Nanobody designs against a putative polyhydroxyalkanoic acid system protein

The target is the putative polyhydroxyalkanoic acid system protein (PHA_gran_rgn) from Thermotogae.

Target sequence: MKELRVHVVHKLGLSEARRRLEEKMGELMEQYEGKFTLESTWKDNTLLFKLAAMGVKTEGTLEIKDTTVTLSGTVPLVAIAFKKRIEESIKRDLEEILRV

Starting nanobody, numbered sequentially along the chain: QVQLQESGGGLVQAGGSLRLSCAASERTDNIMAFGWFRQGPGKEREFAAAIFGLGGRTYYADSVKGRFTISRDNDKNTVYLQMNSLKPDDTAVYYCAAALEFITGKYYRPSLYDYWGQGTQVTVSS

The predicted pose of the binder on its target:
Amino acid sequence: MKELRVHVVHKLGLSEARRRLEEKMGELMEQYEGKFTLESTWKDNTLLFKLAAMGVKTEGTLEIKDTTVTLSGTVPLVAIAFKKRIEESIKRDLEEILRV
Amino acid sequence: QVQLQESGGGLVQAGGSLRLSCAASERTDNIMAFGWFRQGPGKEREFAAAIFGLGGRTYYADSVKGRFTISRDNDKNTVYLQMNSLKPDDTAVYYCAAALEFITGKYYRPSLYDYWGQGTQVTVSS
Repeated sequence: MKELRVHVVHKLGLSEARRRLEEKMGELMEQYEGKFTLESTWKDNTLLFKLAAMGVKTEGTLEIKDTTVTLSGTVPLVAIAFKKRIEESIKRDLEEILRV
Repeated sequence: QVQLQESGGGLVQAGGSLRLSCAASERTDNIMAFGWFRQGPGKEREFAAAIFGLGGRTYYADSVKGRFTISRDNDKNTVYLQMNSLKPDDTAVYYCAAALEFITGKYYRPSLYDYWGQGTQVTVSS
């Protein structure tokens, strides 16, 4: 397993950034209902998560601060060749969610 | 530590409506989900509705789907259950609950929830 890390700067503040991210998580859980499992808990303003889909398991953290959001997680060995593309896609999505 | 207090219960005729409120005693930043459960006379406590996150996804038991709506006011640290088209079978003590951990597919289980309110009685007469 290799580690994936995406870092995004924003101007929303902690509470609004967290609200938008939780809202997006809820939308994704509805859109893909029954196709994955998610276990998650907050430790302060860091979301600890475990995600399982299609027999693949990954885990990581989503750290939310006043001006930054940092996603860290594991990349399955089967997907390692696409790590950069995955990171770029996640970064674009996070930038869109966190846009003023 | 979070304390939950339900309100809004009472006696209502069949076909009527009630709105339950659940006030949290403290900030709820670490709460992943809130749920409403109910326990009718001589019955086990059963799931009614749940809400994920600060304004997120809602879940309903089949028996209340389309009639009940769970919602959350983040500014007031309050969760609501709007109950419409009430039936005598909806008669129960309604409990608000809060979970520190969220697990897909397990939100209907009382064991997921860490904090519980005292309950509020809802009685639906014919």

All structures and binding effects described here are computed, not measured.

1. The first design makes F52Y in CDR2 of the starting nanobody, the initial template. F52 lies against target M25, G26 and M29. I'd call F52Y neutral for predicted binding, so the template stays. The tyrosine keeps only M29, and binder L54 loses its backbone hydrogen bond to target E22, while binder N30 picks up target W42. These changes may roughly cancel.

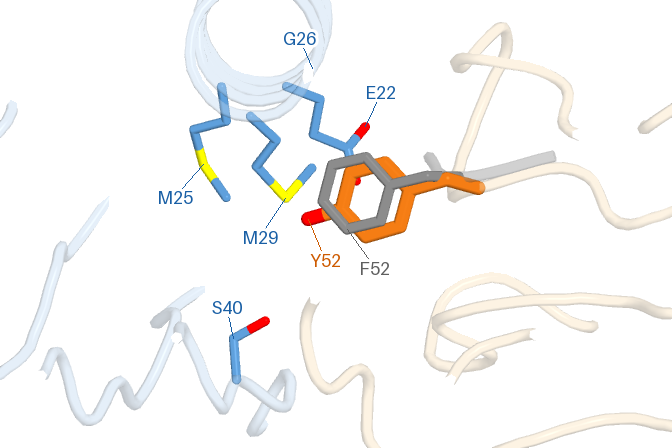
F52Y beside target E22, M25, G26 and M29, with the old side chain gray, the new one orange and target residues blue. The close-ups each come from a single predicted structure, whose polar contacts are dashed; some don't hold up in repeat predictions, and the text doesn't count them.

2. F102T changes a CDR3 phenylalanine that rests on target M29 and makes a backbone-to-backbone hydrogen bond with target S40. Note on F102T: predicted binding drops sharply. The complex cannot be modelled reliably, so there are no new contacts to read. Threonine is probably too small to replace the ring against the methionine.

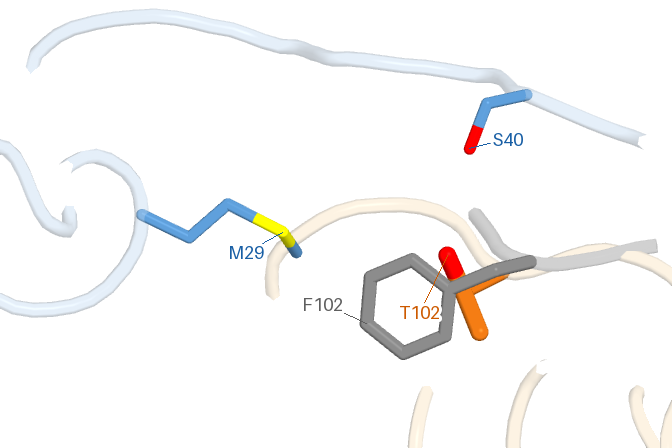
F102T with target M29 and S40.

3. M32Y replaces a CDR1 methionine nestled among target S40, T41, W42 and L47. The verdict on M32Y is greatly reduced binding in the prediction. No dependable arrangement of the two proteins emerges. A rigid aromatic ring may fit poorly where flexible methionine can follow the surface of the target's strands.

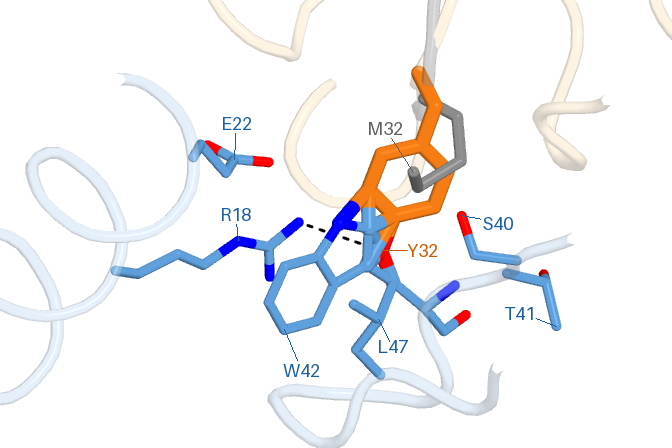
M32Y with target S40, T41, W42 and L47.

4. T104Y alters a CDR3 threonine that touches target L38 and hydrogen-bonds to its backbone through both main chain and side chain. The variant's affinity is estimated to be far below the template's. Its placement on the target is uncertain. Tyrosine carries its hydroxyl much farther out, so it likely cannot reproduce threonine's short reach to the strand.

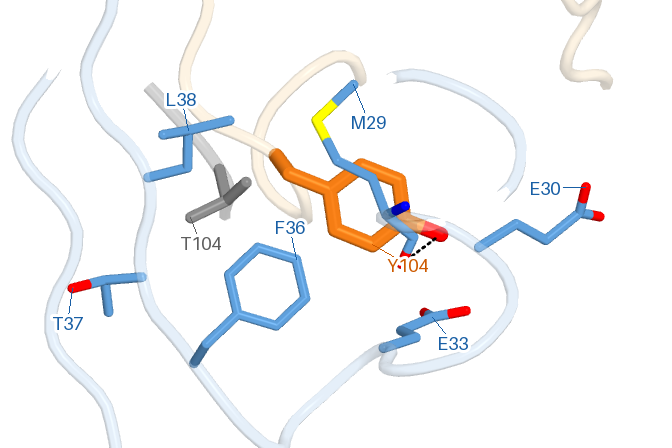
T104Y with target F36, T37, L38 and nearby residues.

5. This design combines G53S and L54Y in CDR2. G53 only grazes target E22, while L54 leans on target R19 and makes a backbone hydrogen bond to E22. Predicted binding after both mutations: improved, making this the template. Y54 lies against target E22, M25, M29 and L38 and hydrogen-bonds to S40, whereas S53 just brushes target E22 and W42. Binder G55 gains a backbone bond with target E22, F102 reaches target L38, and T104 shifts its packing from there to target T37. Binder M32 and F52 let go of target L47 and M25, respectively. A tyrosine bridging helix and strand is a plausible cause, but this design cannot separate the two mutations.

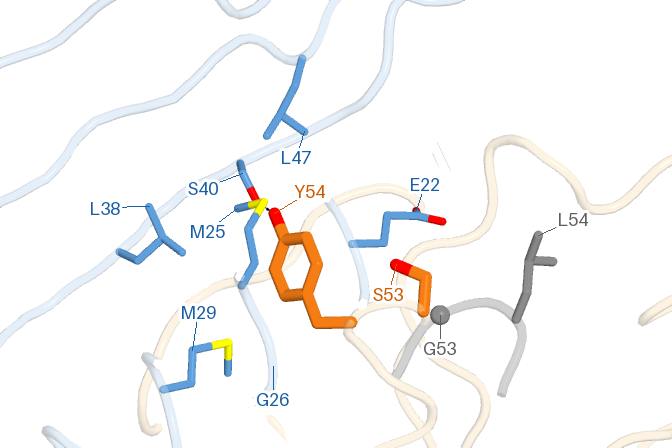
L54Y and G53S with target E22, M25, M29, L38 and S40, the old binder overlaid on the new pose.

6. F102S removes the ring that now contacts target M29 and L38, at a position whose backbone pairs with target S40. I'd call F102S a heavy loser for predicted binding. The modelling yields no trustworthy complex. As with threonine, a small polar side chain presumably leaves this hydrophobic patch uncovered.

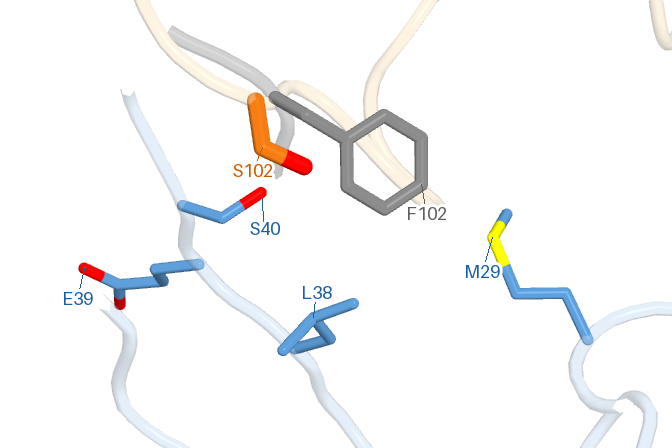
F102S overlaid on the earlier design's pose, with target M29, L38, E39 and S40.

7. E101R reverses the charge of a CDR3 residue that only skims target S40 and T41. Note on E101R: predicted binding goes up, and the mutation joins the template. Arginine skims the same residues, so direct contacts do not explain the gain. E101 sits near target E39 in the starting model, which makes relief of charge repulsion one possibility.

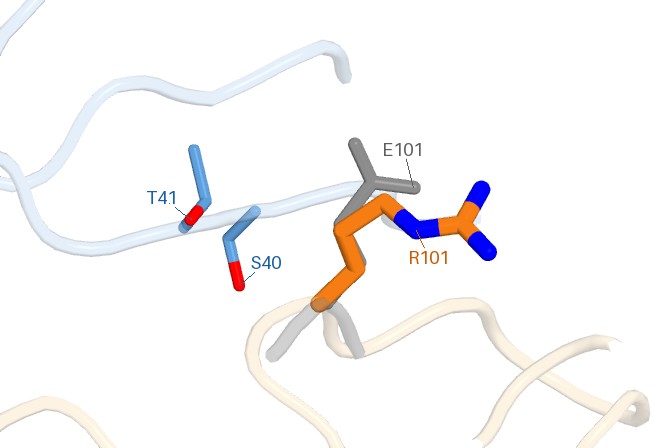
E101R with target S40 and T41.

8. F52I replaces a phenylalanine that by now has only a glancing contact with target M29. The verdict on F52I is improved computed binding, and it is carried forward. Isoleucine settles properly against M29. With binder Y54 and F102 also gathered around that methionine, a compact aliphatic side chain may fit the remaining space better than another ring.

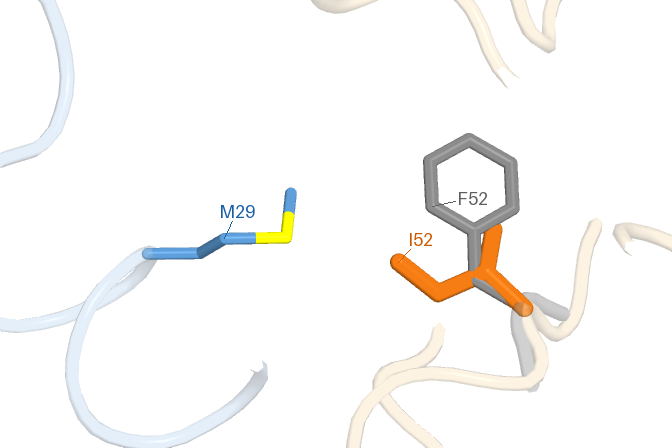
F52I with target M29.

9. D29F changes a CDR1 aspartate whose backbone hydrogen-bonds to target R18. The variant's affinity is estimated to be close to that of the template, which is retained. The backbone bond survives, and binder N30 adds a hydrogen bond to R18 without evident benefit. A main-chain contact probably depends little on the side chain attached.

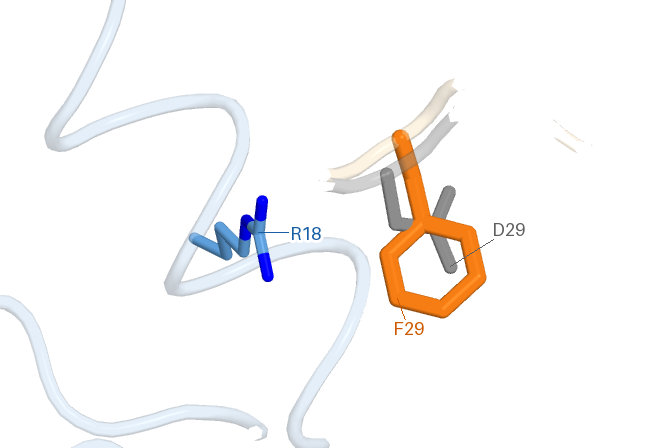
D29F with target R18.

10. L100G and F102W come together in CDR3. The L100 backbone bonds to target T41, while F102 covers target M29 and L38 and pairs with S40. Predicted binding after the pair: reduced. Both new residues preserve those contacts. Binder S53 gains a hydrogen bond to target E22 and R57 reaches target M29, but Y54 slips off E22. The larger ring may crowd its neighbours, or glycine may loosen the loop; neither effect is isolated.

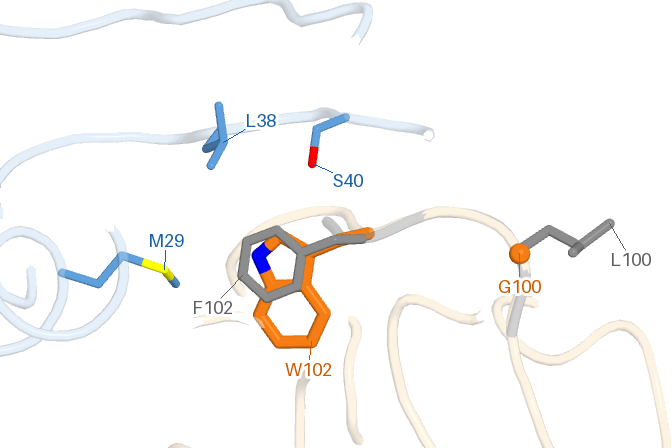
F102W and L100G with target M29, L38 and S40.

11. I103K puts a positive charge where a CDR3 isoleucine lies along target E39. I'd call I103K neutral for modelled binding, and it is not adopted. Lysine lies along E39 too, but forms no salt bridge. Its hydrocarbon stem seems simply to stand in for isoleucine.

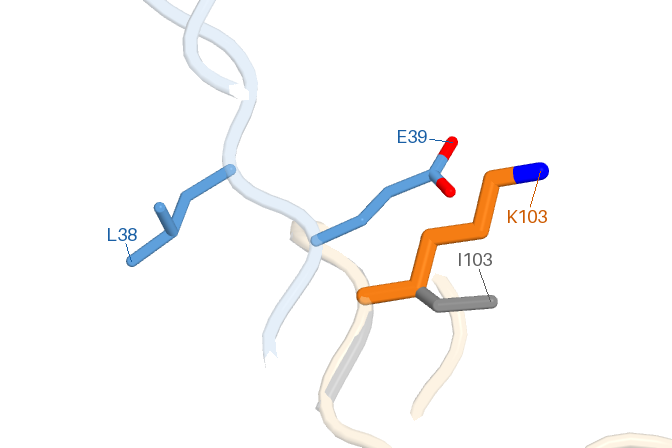
I103K with target L38 and E39.

12. T104L replaces the threonine that touches target T37 and holds the target L38 backbone through main chain and hydroxyl. Note on T104L: binding is expected to go down. Leucine keeps the main-chain bond and contacts target F36 and L38, but the hydroxyl bond is gone and binder Y54 loses touch with L38. The new hydrophobic contact apparently does not repay those losses.

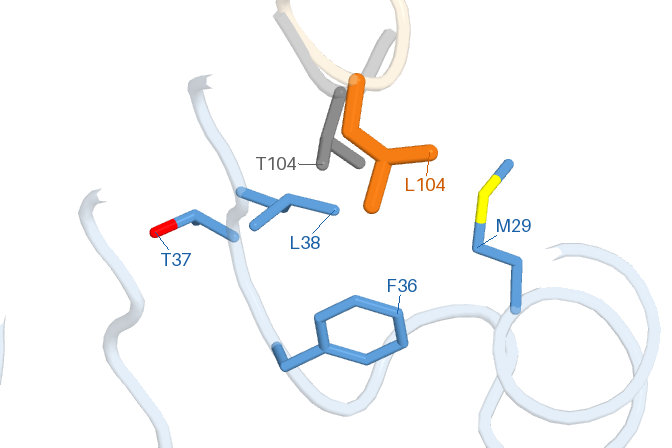
T104L with target M29, F36, T37 and L38.

13. D29Y puts tyrosine in place of the aspartate whose backbone bonds to target R18. The verdict on D29Y is essentially unchanged predicted binding, so the template keeps D29. Tyrosine makes the same bond and adds nothing, which again suggests that the main chain does the work here.

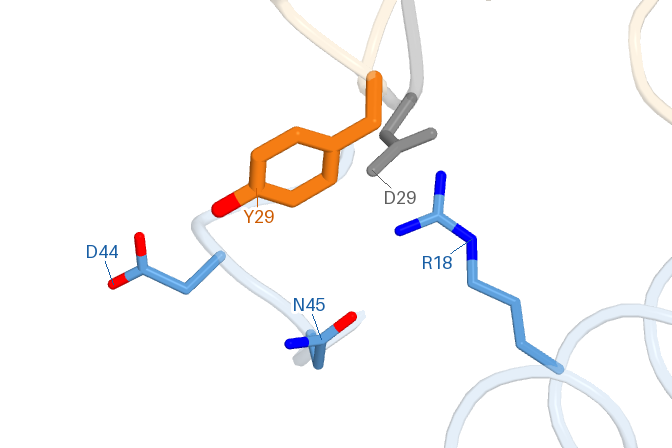
D29Y with target R18, D44 and N45.

14. R57L removes a CDR2 arginine that rests on target G26 and E30 and forms a salt bridge with the latter. The variant's affinity is estimated to be near the template's, and R57 stays. Leucine touches both residues without the salt bridge. The charge pair may be worth little, as is common where water competes for surface charges.

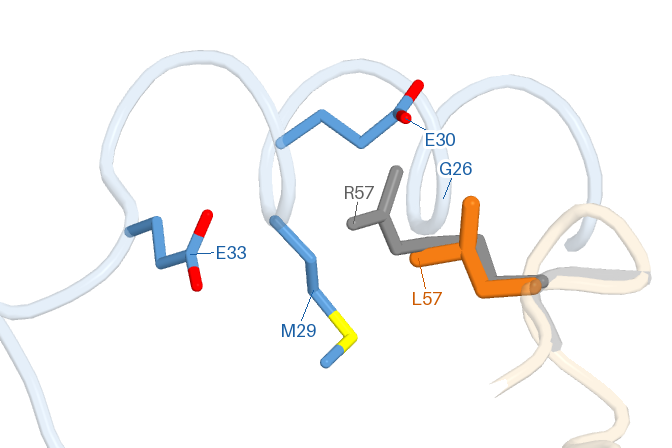
R57L with target G26, M29, E30 and E33.

15. M32F replaces a methionine whose packing partner in the current template is target W42. Computed binding after M32F: reduced. Phenylalanine nevertheless spreads across target S40, T41, W42 and L47. Binder S53 gains hydrogen bonds to target E22 and W42, and Y54 trades target E22 for L47. The broader contact does not explain a loss, although the ring may push Y54 from a better position.

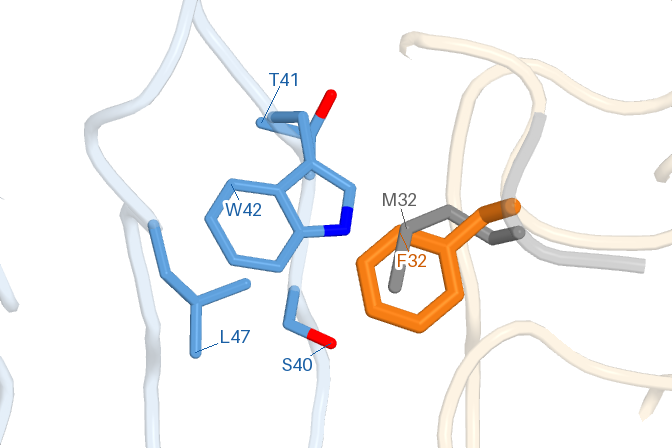
M32F with target S40, T41, W42 and L47.

16. D29L and L100E change residues that hydrogen-bond through their backbones, to target R18 and T41 respectively. I'd call the pair neutral for predicted binding, and neither is carried forward. Both bonds persist although one site loses a charge and the other gains one, suggesting that these side chains matter little to the interface.

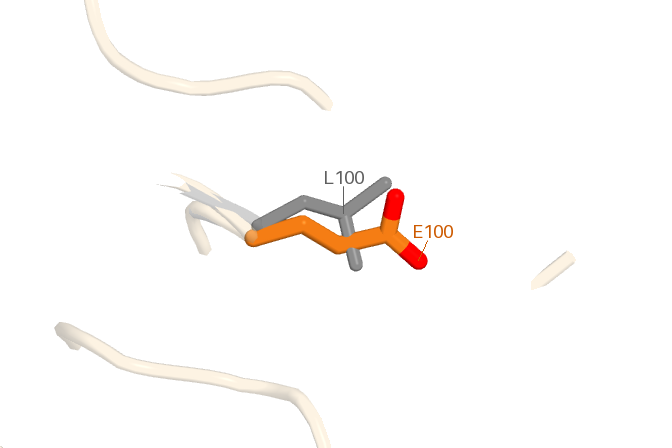
L100E, with no target residue close enough to be drawn.

17. S53G and F102H alter a serine that lightly touches target E22 and the phenylalanine that contacts target M29, L38 and the S40 backbone. Note on this pair: predicted binding goes down. Both positions keep their contacts, while binder N30 gains a hydrogen bond to target R18 and R57 a salt bridge with target E23. The more polar histidine may suit the hydrophobic patch less well, but losing the serine could also contribute.

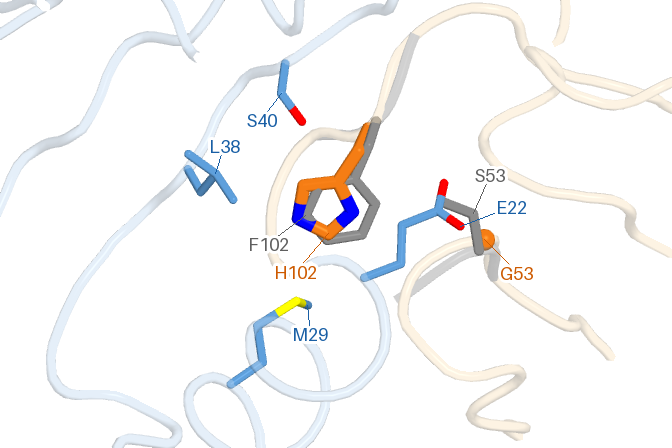
F102H and S53G with target E22, M29, L38 and S40.

18. This design pairs G55S with T104Y. G55 bonds backbone to backbone with target E22, and T104 touches target T37 while hydrogen-bonding to L38. The verdict on the pair is much weaker predicted binding. No reliable binding geometry is found. T104Y alone has a similar effect in design 4 and could account for this, leaving the effect of G55S unknown.

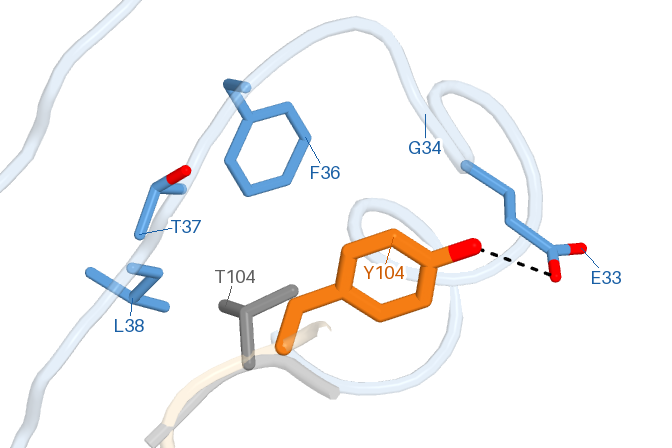
T104Y with target E33, G34, F36, T37 and L38.

19. Y54L restores the original leucine where tyrosine contacts target E22, M25, M29 and L38 and hydrogen-bonds to S40. The variant's affinity is estimated to be lower than the template's. Leucine retains only M25 and M29, while binder M32 picks up target L47 and R57 picks up target M29. Because binder S53 stays in place, this isolates a benefit of tyrosine, probably its reach from the helix to the strand.

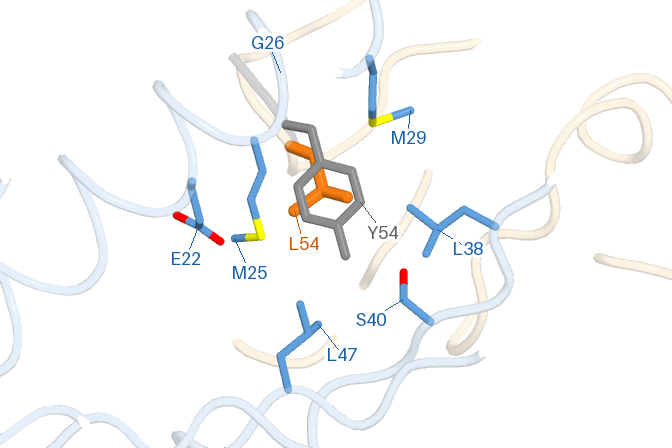
Y54L with target E22, M25, M29, L38 and S40.

The best overall is design 8, which carries F52I, G53S, L54Y and E101R. It is predicted to bind far better than the starting nanobody, and its interface is modelled with confidence.

Final sequence: QVQLQESGGGLVQAGGSLRLSCAASERTDNIMAFGWFRQGPGKEREFAAAIISYGGRTYYADSVKGRFTISRDNDKNTVYLQMNSLKPDDTAVYYCAAALRFITGKYYRPSLYDYWGQGTQVTVSS

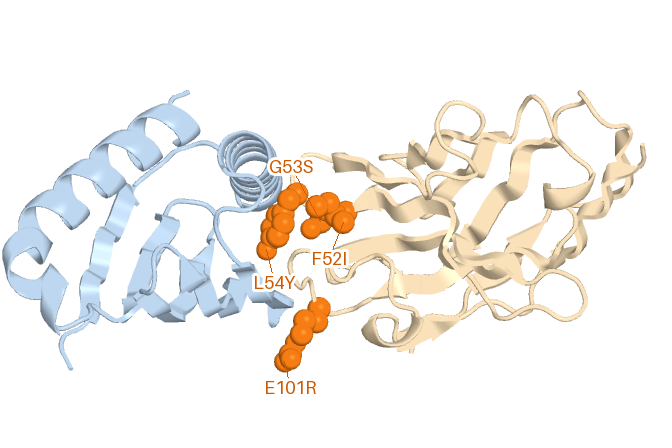
The whole final complex, with the target pale blue, the binder pale orange and side chains that differ from the start as orange spheres.

The predictions favor a binder that covers the hydrophobic patch formed by target M25, M29 and L38 while hydrogen-bonding along the strand from target L38 to T41. On the binder, that means a compact hydrophobe such as isoleucine at 52, tyrosine at 54 to span helix and strand, phenylalanine at 102, and threonine at 104 to reach the target backbone with its hydroxyl. They also favor flexible methionine at 32, beside target W42, and arginine over glutamate at 101. Binder S53 is retained, though its own contribution is never isolated.

Binder positions 29, 57 and 103 accept the replacements tried with no predicted gain, as does 100 when L100E accompanies D29L. The predictions disfavor small polar residues at 102, aromatic rings at 32, bulky replacements at 104 and leucine at 54. Tryptophan and histidine at 102 are also suspect, though each appears only alongside another mutation. Extra contacts or salt bridges elsewhere are not, by themselves, a reason to expect tighter binding.